# Substitutions in a minibinder against the RimM PRC barrel domain

The binder covers a surface of strands and loops on the PRC barrel domain of ribosome maturation factor RimM from Streptomyces avermitilis. The site comprises a proline-rich hydrophobic patch, a tyrosine beside a pair of glutamates, and a polar edge.

Target sequence: PDEYYDHQLMDLDVVTKDGTEVGRITEISHLPSQDLFVVERSDGSEVYIPFVEEIVVEIDLEEQRAVIDPPPGL

Starting binder, 83 residues: SWSDEEYKYRKEEAMELLARARGSPGGNEIAERILNEFIDEYPDVLSPEEIRNFREYSDEWSDDWLIAFFAMLIRNIERALRR

A model of the two together, with the target as the first chain:
Amino acid sequence: PDEYYDHQLMDLDVVTKDGTEVGRITEISHLPSQDLFVVERSDGSEVYIPFVEEIVVEIDLEEQRAVIDPPPGL
Amino acid sequence: SWSDEEYKYRKEEAMELLARARGSPGGNEIAERILNEFIDEYPDVLSPEEIRNFREYSDEWSDDWLIAFFAMLIRNIERALRR
Repeated sequence: PDEYYDHQLMDLDVVTKDGTEVGRITEISHLPSQDLFVVERSDGSEVYIPFVEEIVVEIDLEEQRAVIDPPPGL
Repeated sequence: SWSDEEYKYRKEEAMELLARARGSPGGNEIAERILNEFIDEYPDVLSPEEIRNFREYSDEWSDDWLIAFFAMLIRNIERALRR
């Protein structure tokens, strides 16, 4: 990513704009077309979140949080 | 289910098609078609709820979200095939 190294993003808590907890970043996957957050939920399942401005609306390194605006069906 | 060689060919083709479709008119439809092909072949790698959510909501997903969903799907398939 242009603004962040992977180690800065690892272990951030991921929440939606509405405040719903999604999980924690456990991996940054680097595809040719985009970078992805691999987010582990509390039940151990994973969801992949595109690291794009439309979806990841805030990164707060002080609070160790990433705020996302996901589509329906998350 | 596809053979290992057929899977690899289809995965490579799908990745190329998704990259070309990104940001293009009709790209979501192409991505949805590709996802359905892989889901139809490997339905057990997603929960029933994940499949229902994809089928119900995928027309509201951006191409970025569809590509991320495909990456997750591929990871799940490849984990299952290695078992």

Binder helix 4 lies across target Y48 and P50, helix 3 meets target P72 and G73, and a loop reaches target S33. All substitutions are in the binder, and each design is compared with the parent sequence, the best one so far. Structures and outcomes alike are computed, with predictions taking the place of binding experiments.

Design 1. Y57H/E60W gives a binder predicted to be much looser than the parent sequence. Y57 rested against target P72 and G73, and E60 against P72. The smaller H57 only grazes that loop, and W60 finds no stable partner. Lost packing is a plausible cause, although the substitutions cannot be judged separately.

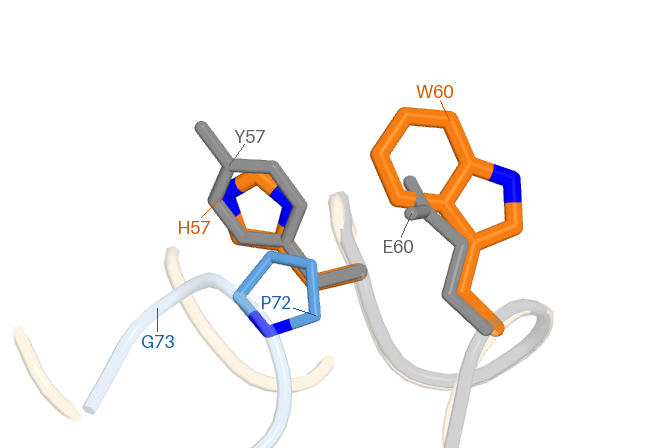
Y57H/E60W beside target P72 and G73, with old side chains in gray, new ones in orange and target residues in blue. Dashes in these pictures mark polar contacts in a single prediction; the description keeps to bonds found in a majority of the models.

Design 2. Introduced into this binder, D64L/R75F is a large setback for predicted binding. D64 contacted target Q34, P50 and V52, while R75 formed salt bridges with target E27 and E46 and a hydrogen bond with Y48. Phenylalanine can supply neither kind of bond, but the variant cannot be placed reliably, so its contacts are unknown.

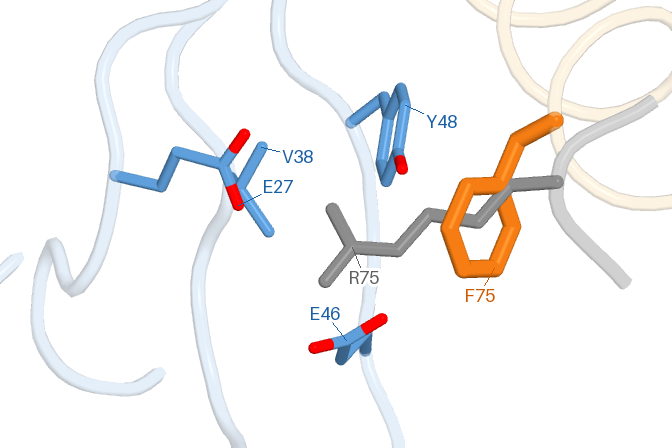
R75F superimposed on the parent pose, with target E27, V38, E46 and Y48.

Design 3. With E60Y/R79G, the binder is expected to bind far less readily. E60 lay against target P72, and R79 paired with target E46. No dependable binding mode emerges for the variant. Glycine removes the positive charge and may destabilize helix 4, though the tyrosine could also contribute.

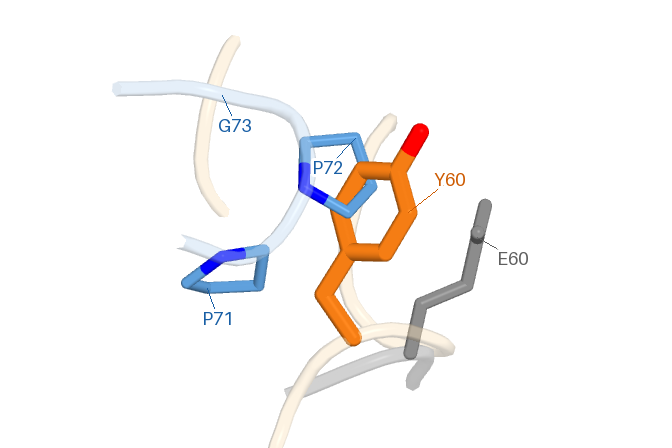
E60Y superimposed on the parent pose, with target P71, P72 and G73.

Design 4. For the R22Q/R75V variant, modelled binding deteriorates sharply. Q22 loses the hydrogen bond that R22 made to the backbone of target S33. V75 still touches target Y48 but gives up the hydrogen bond to it and the salt bridges to E27 and E46, suggesting that nonpolar contact alone is insufficient here. Binder W65 also loses contact with target P70.

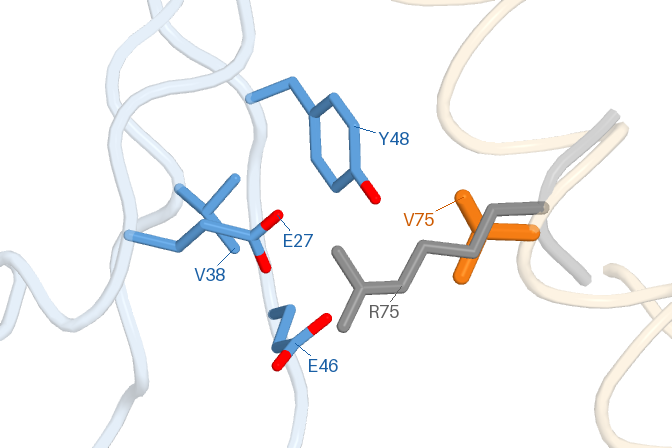
R75V with target E27, V38, E46 and Y48.

Design 5. The predicted affinity of E32I/D64S is higher than that of the parent sequence. Serine removes a negative charge near target E54, keeps the backbone hydrogen bond to target Q34 and adds a side-chain bond to it. Binder R22 gains hydrogen bonds to target S33 and Q34. Binder position 32 makes no lasting contact before or after, so D64S is the likelier cause, though it is not isolated. Both substitutions are carried forward.

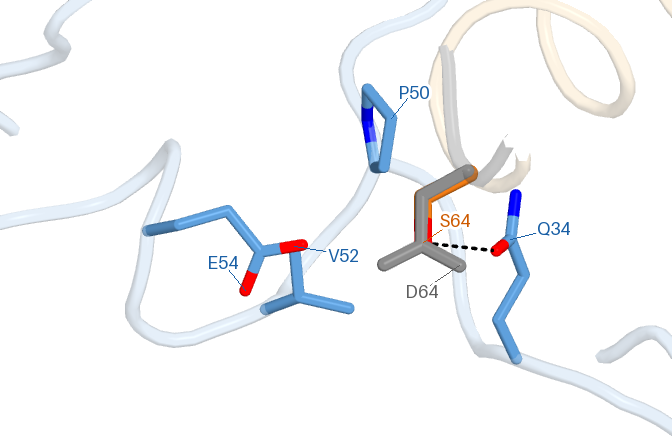
D64S with target Q34, P50, V52 and E54.

Design 6. Following Y57I/R75F, the target is predicted to be bound far more weakly. The pair removes the ring that covered target P72 and G73, together with the charge that matched target E27 and E46. Either loss could matter, and the variant's placement is too uncertain to reveal new contacts.

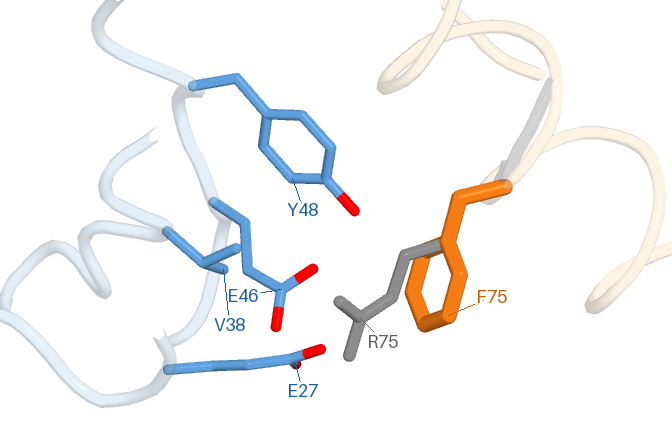
R75F overlaid on the parent pose, near target E27, V38, E46 and Y48.

Design 7. R22A/S64N yields a binder computed to be about as tight as the parent sequence. A22 loses the hydrogen bonds to target S33 and Q34, and binder I67 leaves Q34. N64 keeps the backbone bond to target Q34 and the contact with P50, while packing replaces serine's side-chain bond. The R22 bonds appear dispensable here, unless asparagine compensates. Neither substitution is retained.

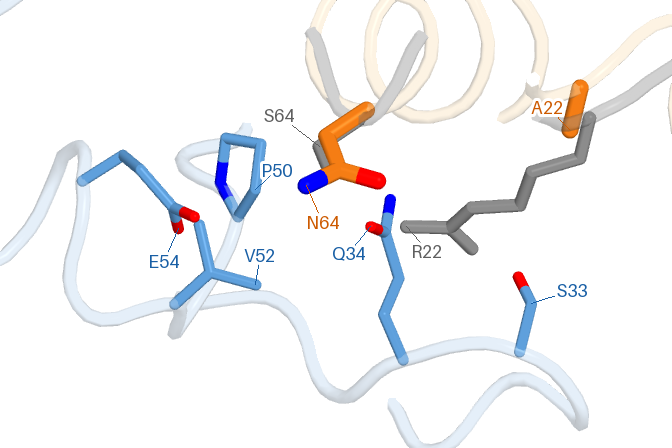
R22A/S64N with target S33, Q34, P50, V52 and E54.

Design 8. R75M/R79Y is a major setback for predicted binding. M75 keeps only nonpolar contact with target Y48, and Y79 has no consistent partner. Target E27 and E46 thus lose their salt bridges to the binder, which suggests that this acidic patch needs positive charge more than bulk.

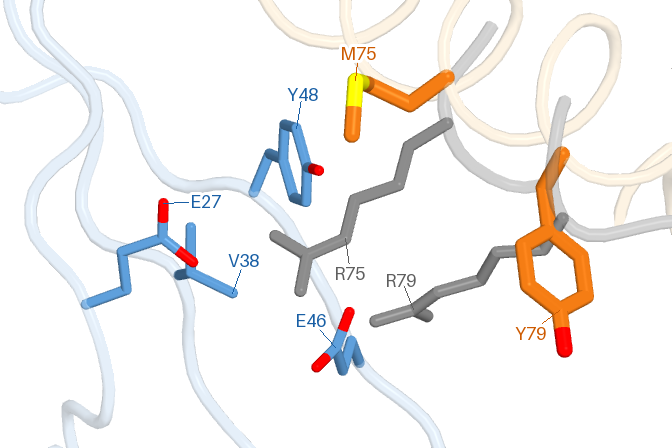
R75M/R79Y with target E27, V38, E46 and Y48.

Design 9. Carrying S64T/A68H, the binder is expected to engage the target much less readily. S64 hydrogen-bonded to target Q34, and the A68 methyl group fitted against target L36, Y48 and P50. Histidine may crowd that space, and branched threonine may suit the helix poorly, but there is no reliable complex to confirm either idea.

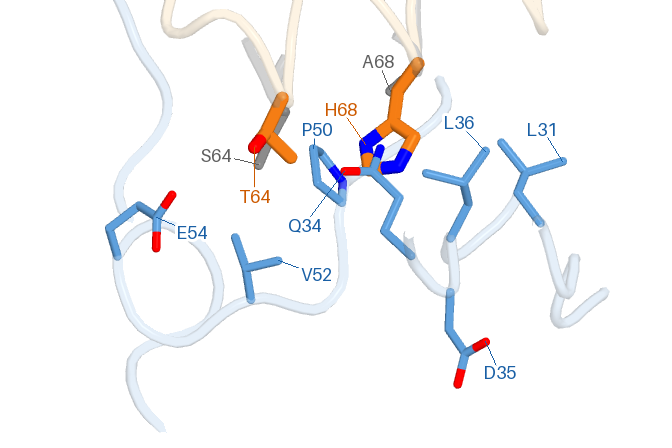
S64T/A68H overlaid on the parent pose, with target L31, Q34, D35, L36, P50, V52 and E54.

Design 10. For the A19E/S62P variant, predicted binding improves. Neither original residue had a persistent target contact. P62 now rests against target P71, while E19 only brushes target P32 and S33. Proline may add nonpolar contact and stiffen the loop before helix 4, although its share is not isolated. The gain comes despite lost hydrogen bonds from R22 to the target S33 backbone and from the S64 side chain to target Q34. Both substitutions join the parent sequence.

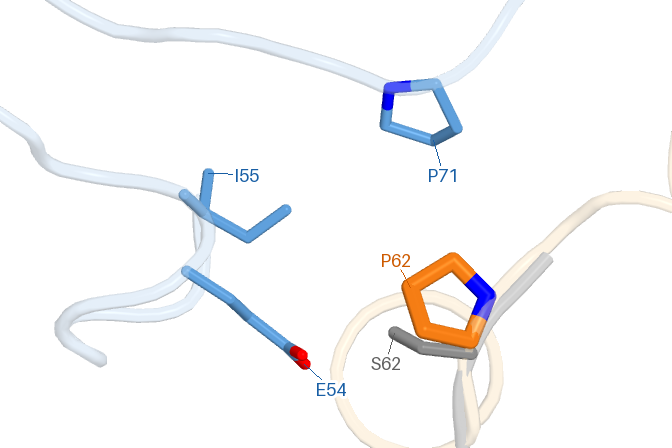
S62P with target E54, I55 and P71.

Design 11. The computed affinity of N53A/A68L is far lower than that of the parent sequence. Alanine cannot reproduce the hydrogen bond from N53 to the backbone of target G73. Leucine may be too bulky where A68 met target Y48 and P50. Both explanations rest on the parent structure, because the variant has no well-defined position on the target.

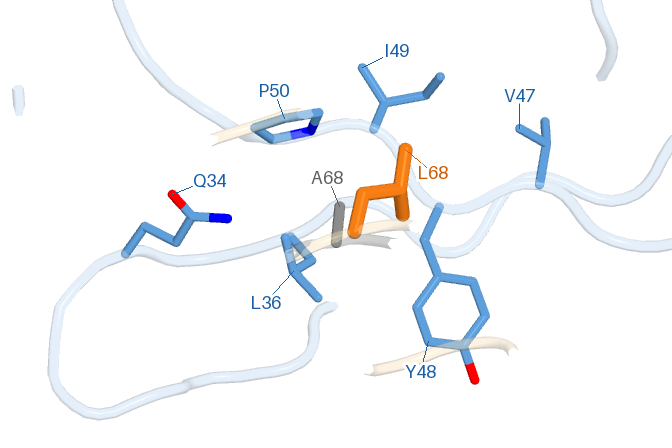
A68L superimposed on the parent pose, with target Q34, L36, V47, Y48, I49 and P50.

Design 12. Following R22L/S64L, the target is expected to be bound less well. L22 loses the hydrogen bonds to target S33 and Q34. L64 keeps its backbone bond and lies against target Q34, P50 and V52, but lacks the hydrogen bond that S64 makes to target E54 in the current parent. Binder N53 also loses its bond to target G73. Nonpolar bulk apparently does not repay these polar losses.

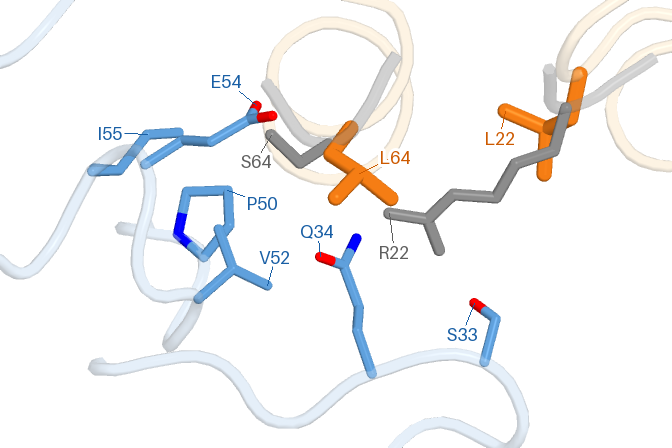
R22L/S64L with target S33, Q34, P50, V52, E54 and I55.

Design 13. Y57W/W65L produces a binder predicted to be looser than the parent sequence. W57 preserves the contacts with target P72 and G73. L65 still reaches target P50, P71 and L74, but no longer I49, I55 or P70. Incomplete filling of this hydrophobic patch, which the broad tryptophan ring spanned, is the likelier explanation.

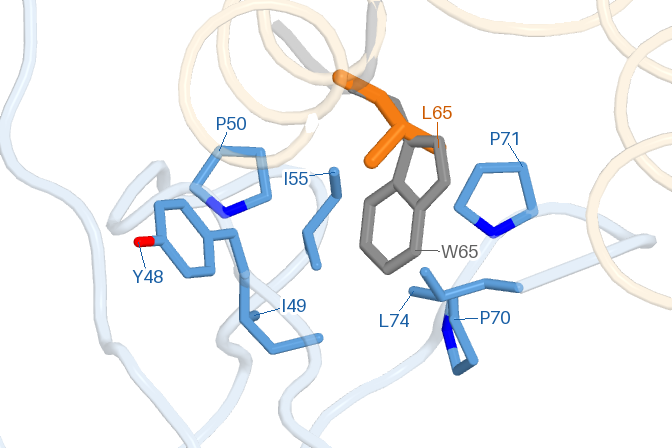
W65L with target Y48, I49, P50, I55, P70, P71 and L74.

Design 14. Introduced together, S64Y/W65V is a large setback for modelled binding. Of the tryptophan's partners, V65 retains only target P71 and L74. Y64 reaches target I55 but loses the hydrogen bond to E54. Binder E60 and P62 also separate from target P72 and P71, respectively. A ring at position 64 seems unable to replace the one removed from position 65.

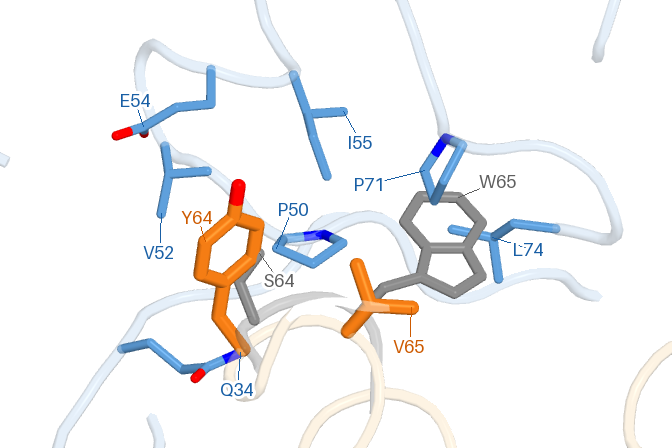
S64Y/W65V with target Q34, P50, V52, E54, I55, P71 and L74.

Design 15. With A68R/M72L, the binder is predicted to bind less readily. R68 keeps alanine's contacts, reaches target L36 and hydrogen-bonds to the backbone of target Y48. However, L72 only skims Y48, on which methionine rested, and binder R75 loses its salt bridge to target E27. These losses may outweigh what the flexible arginine adds.

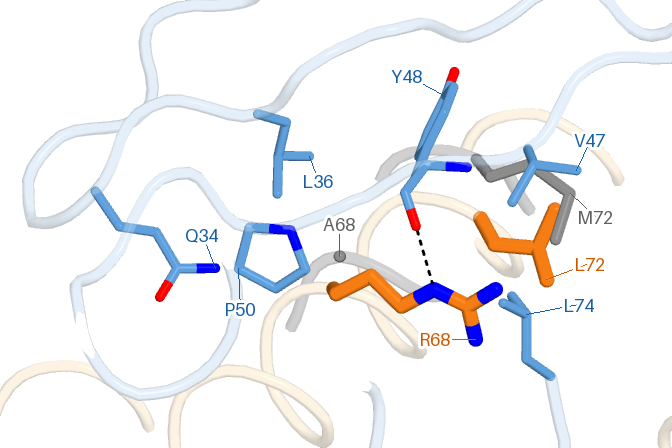
A68R/M72L with target Q34, L36, V47, Y48, P50 and L74.

Design 16. For the R22A/N53H variant, computed binding deteriorates. A22 gives up the bonds to target S33 and Q34, while H53 scarcely meets target G73 and loses the hydrogen bond to its backbone. Because R22A was tolerated in design 7, N53H is the stronger suspect, although that design had a different parent and accompanying substitution.

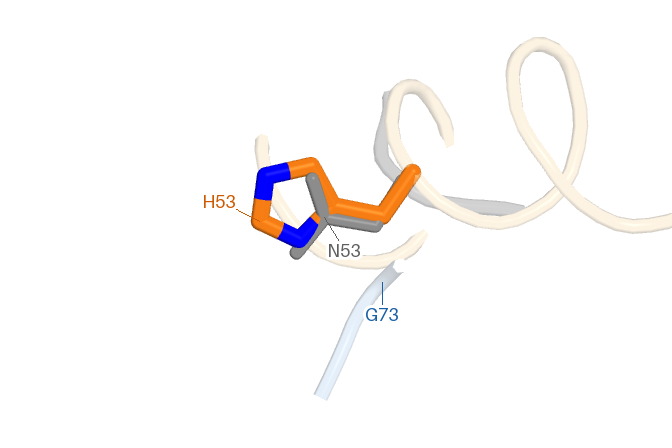
N53H with target G73.

Design 17. The predicted affinity of P62H/R75Y is much lower than that of the parent sequence. H62 trades proline's contact with target P71 for a glancing approach to E54 and I55. Y75 makes only marginal contact with target E46 and Y48, and the salt bridges of both R75 and R79 disappear. Lost charge pairing probably contributes, as inferred for the other R75 replacements.

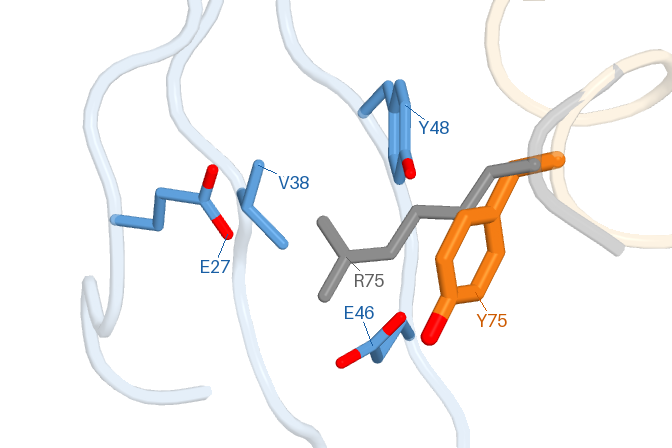
R75Y with target E27, V38, E46 and Y48.

Design 18. Following R22N/Y57I, the target is expected to be bound more weakly. N22 hardly reaches target S33 and lacks arginine's hydrogen bonds. I57 still meets target P72, but neither it nor binder N53 lies against G73 any longer. A flat ring may cover this loop better than a branched chain, and a new contact between binder E19 and target P32 does not make up the difference.

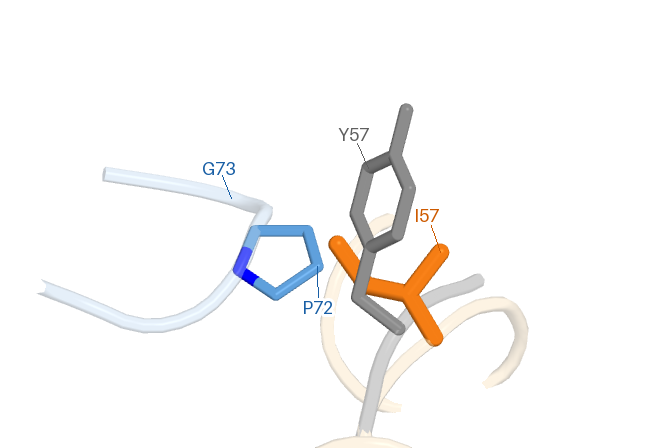
Y57I with target P72 and G73.

The best sequence overall is design 10, which carries A19E/E32I/S62P/D64S. Its interface is modelled with confidence, and it is predicted to bind far better than the starting binder.

Final sequence: SWSDEEYKYRKEEAMELLERARGSPGGNEIAIRILNEFIDEYPDVLSPEEIRNFREYSDEWPDSWLIAFFAMLIRNIERALRR

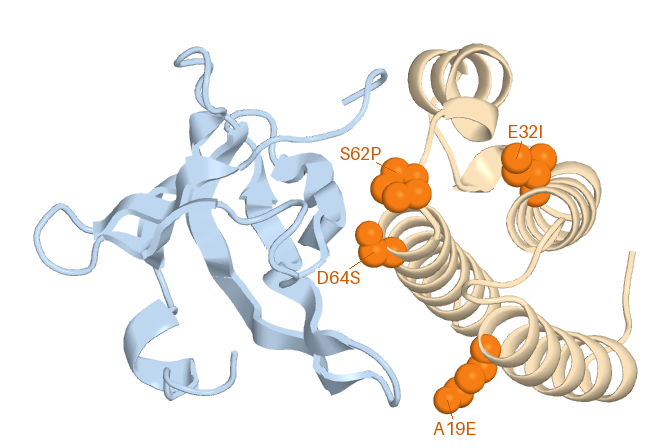
The final complex, with the target in pale blue, the binder in pale orange and side chains that differ from the start as orange spheres.

The predictions favor a binder whose helix 4 places a large aromatic residue, W65, on the hydrophobic patch around target I49, P50, I55 and P70, and positive residues, R75 and R79, at target E27 and E46. Between them, small A68 and A71 and flexible M72 fit against target Y48. Along the target loop from P71 to G73, the favored arrangement is a hydrogen-bonding N53, an aromatic residue at position 57, and close contact from E60, W61 and P62. Position 64, near target Q34 and E54, appears best served by a small, uncharged polar side chain, while R22 seems less essential.

Because substitutions were made in pairs, these preferences remain inferences. The predictions argue against uncharged replacements for the helix 4 arginines, a smaller residue at position 65, added bulk at position 68, and an acidic or large hydrophobic side chain at position 64.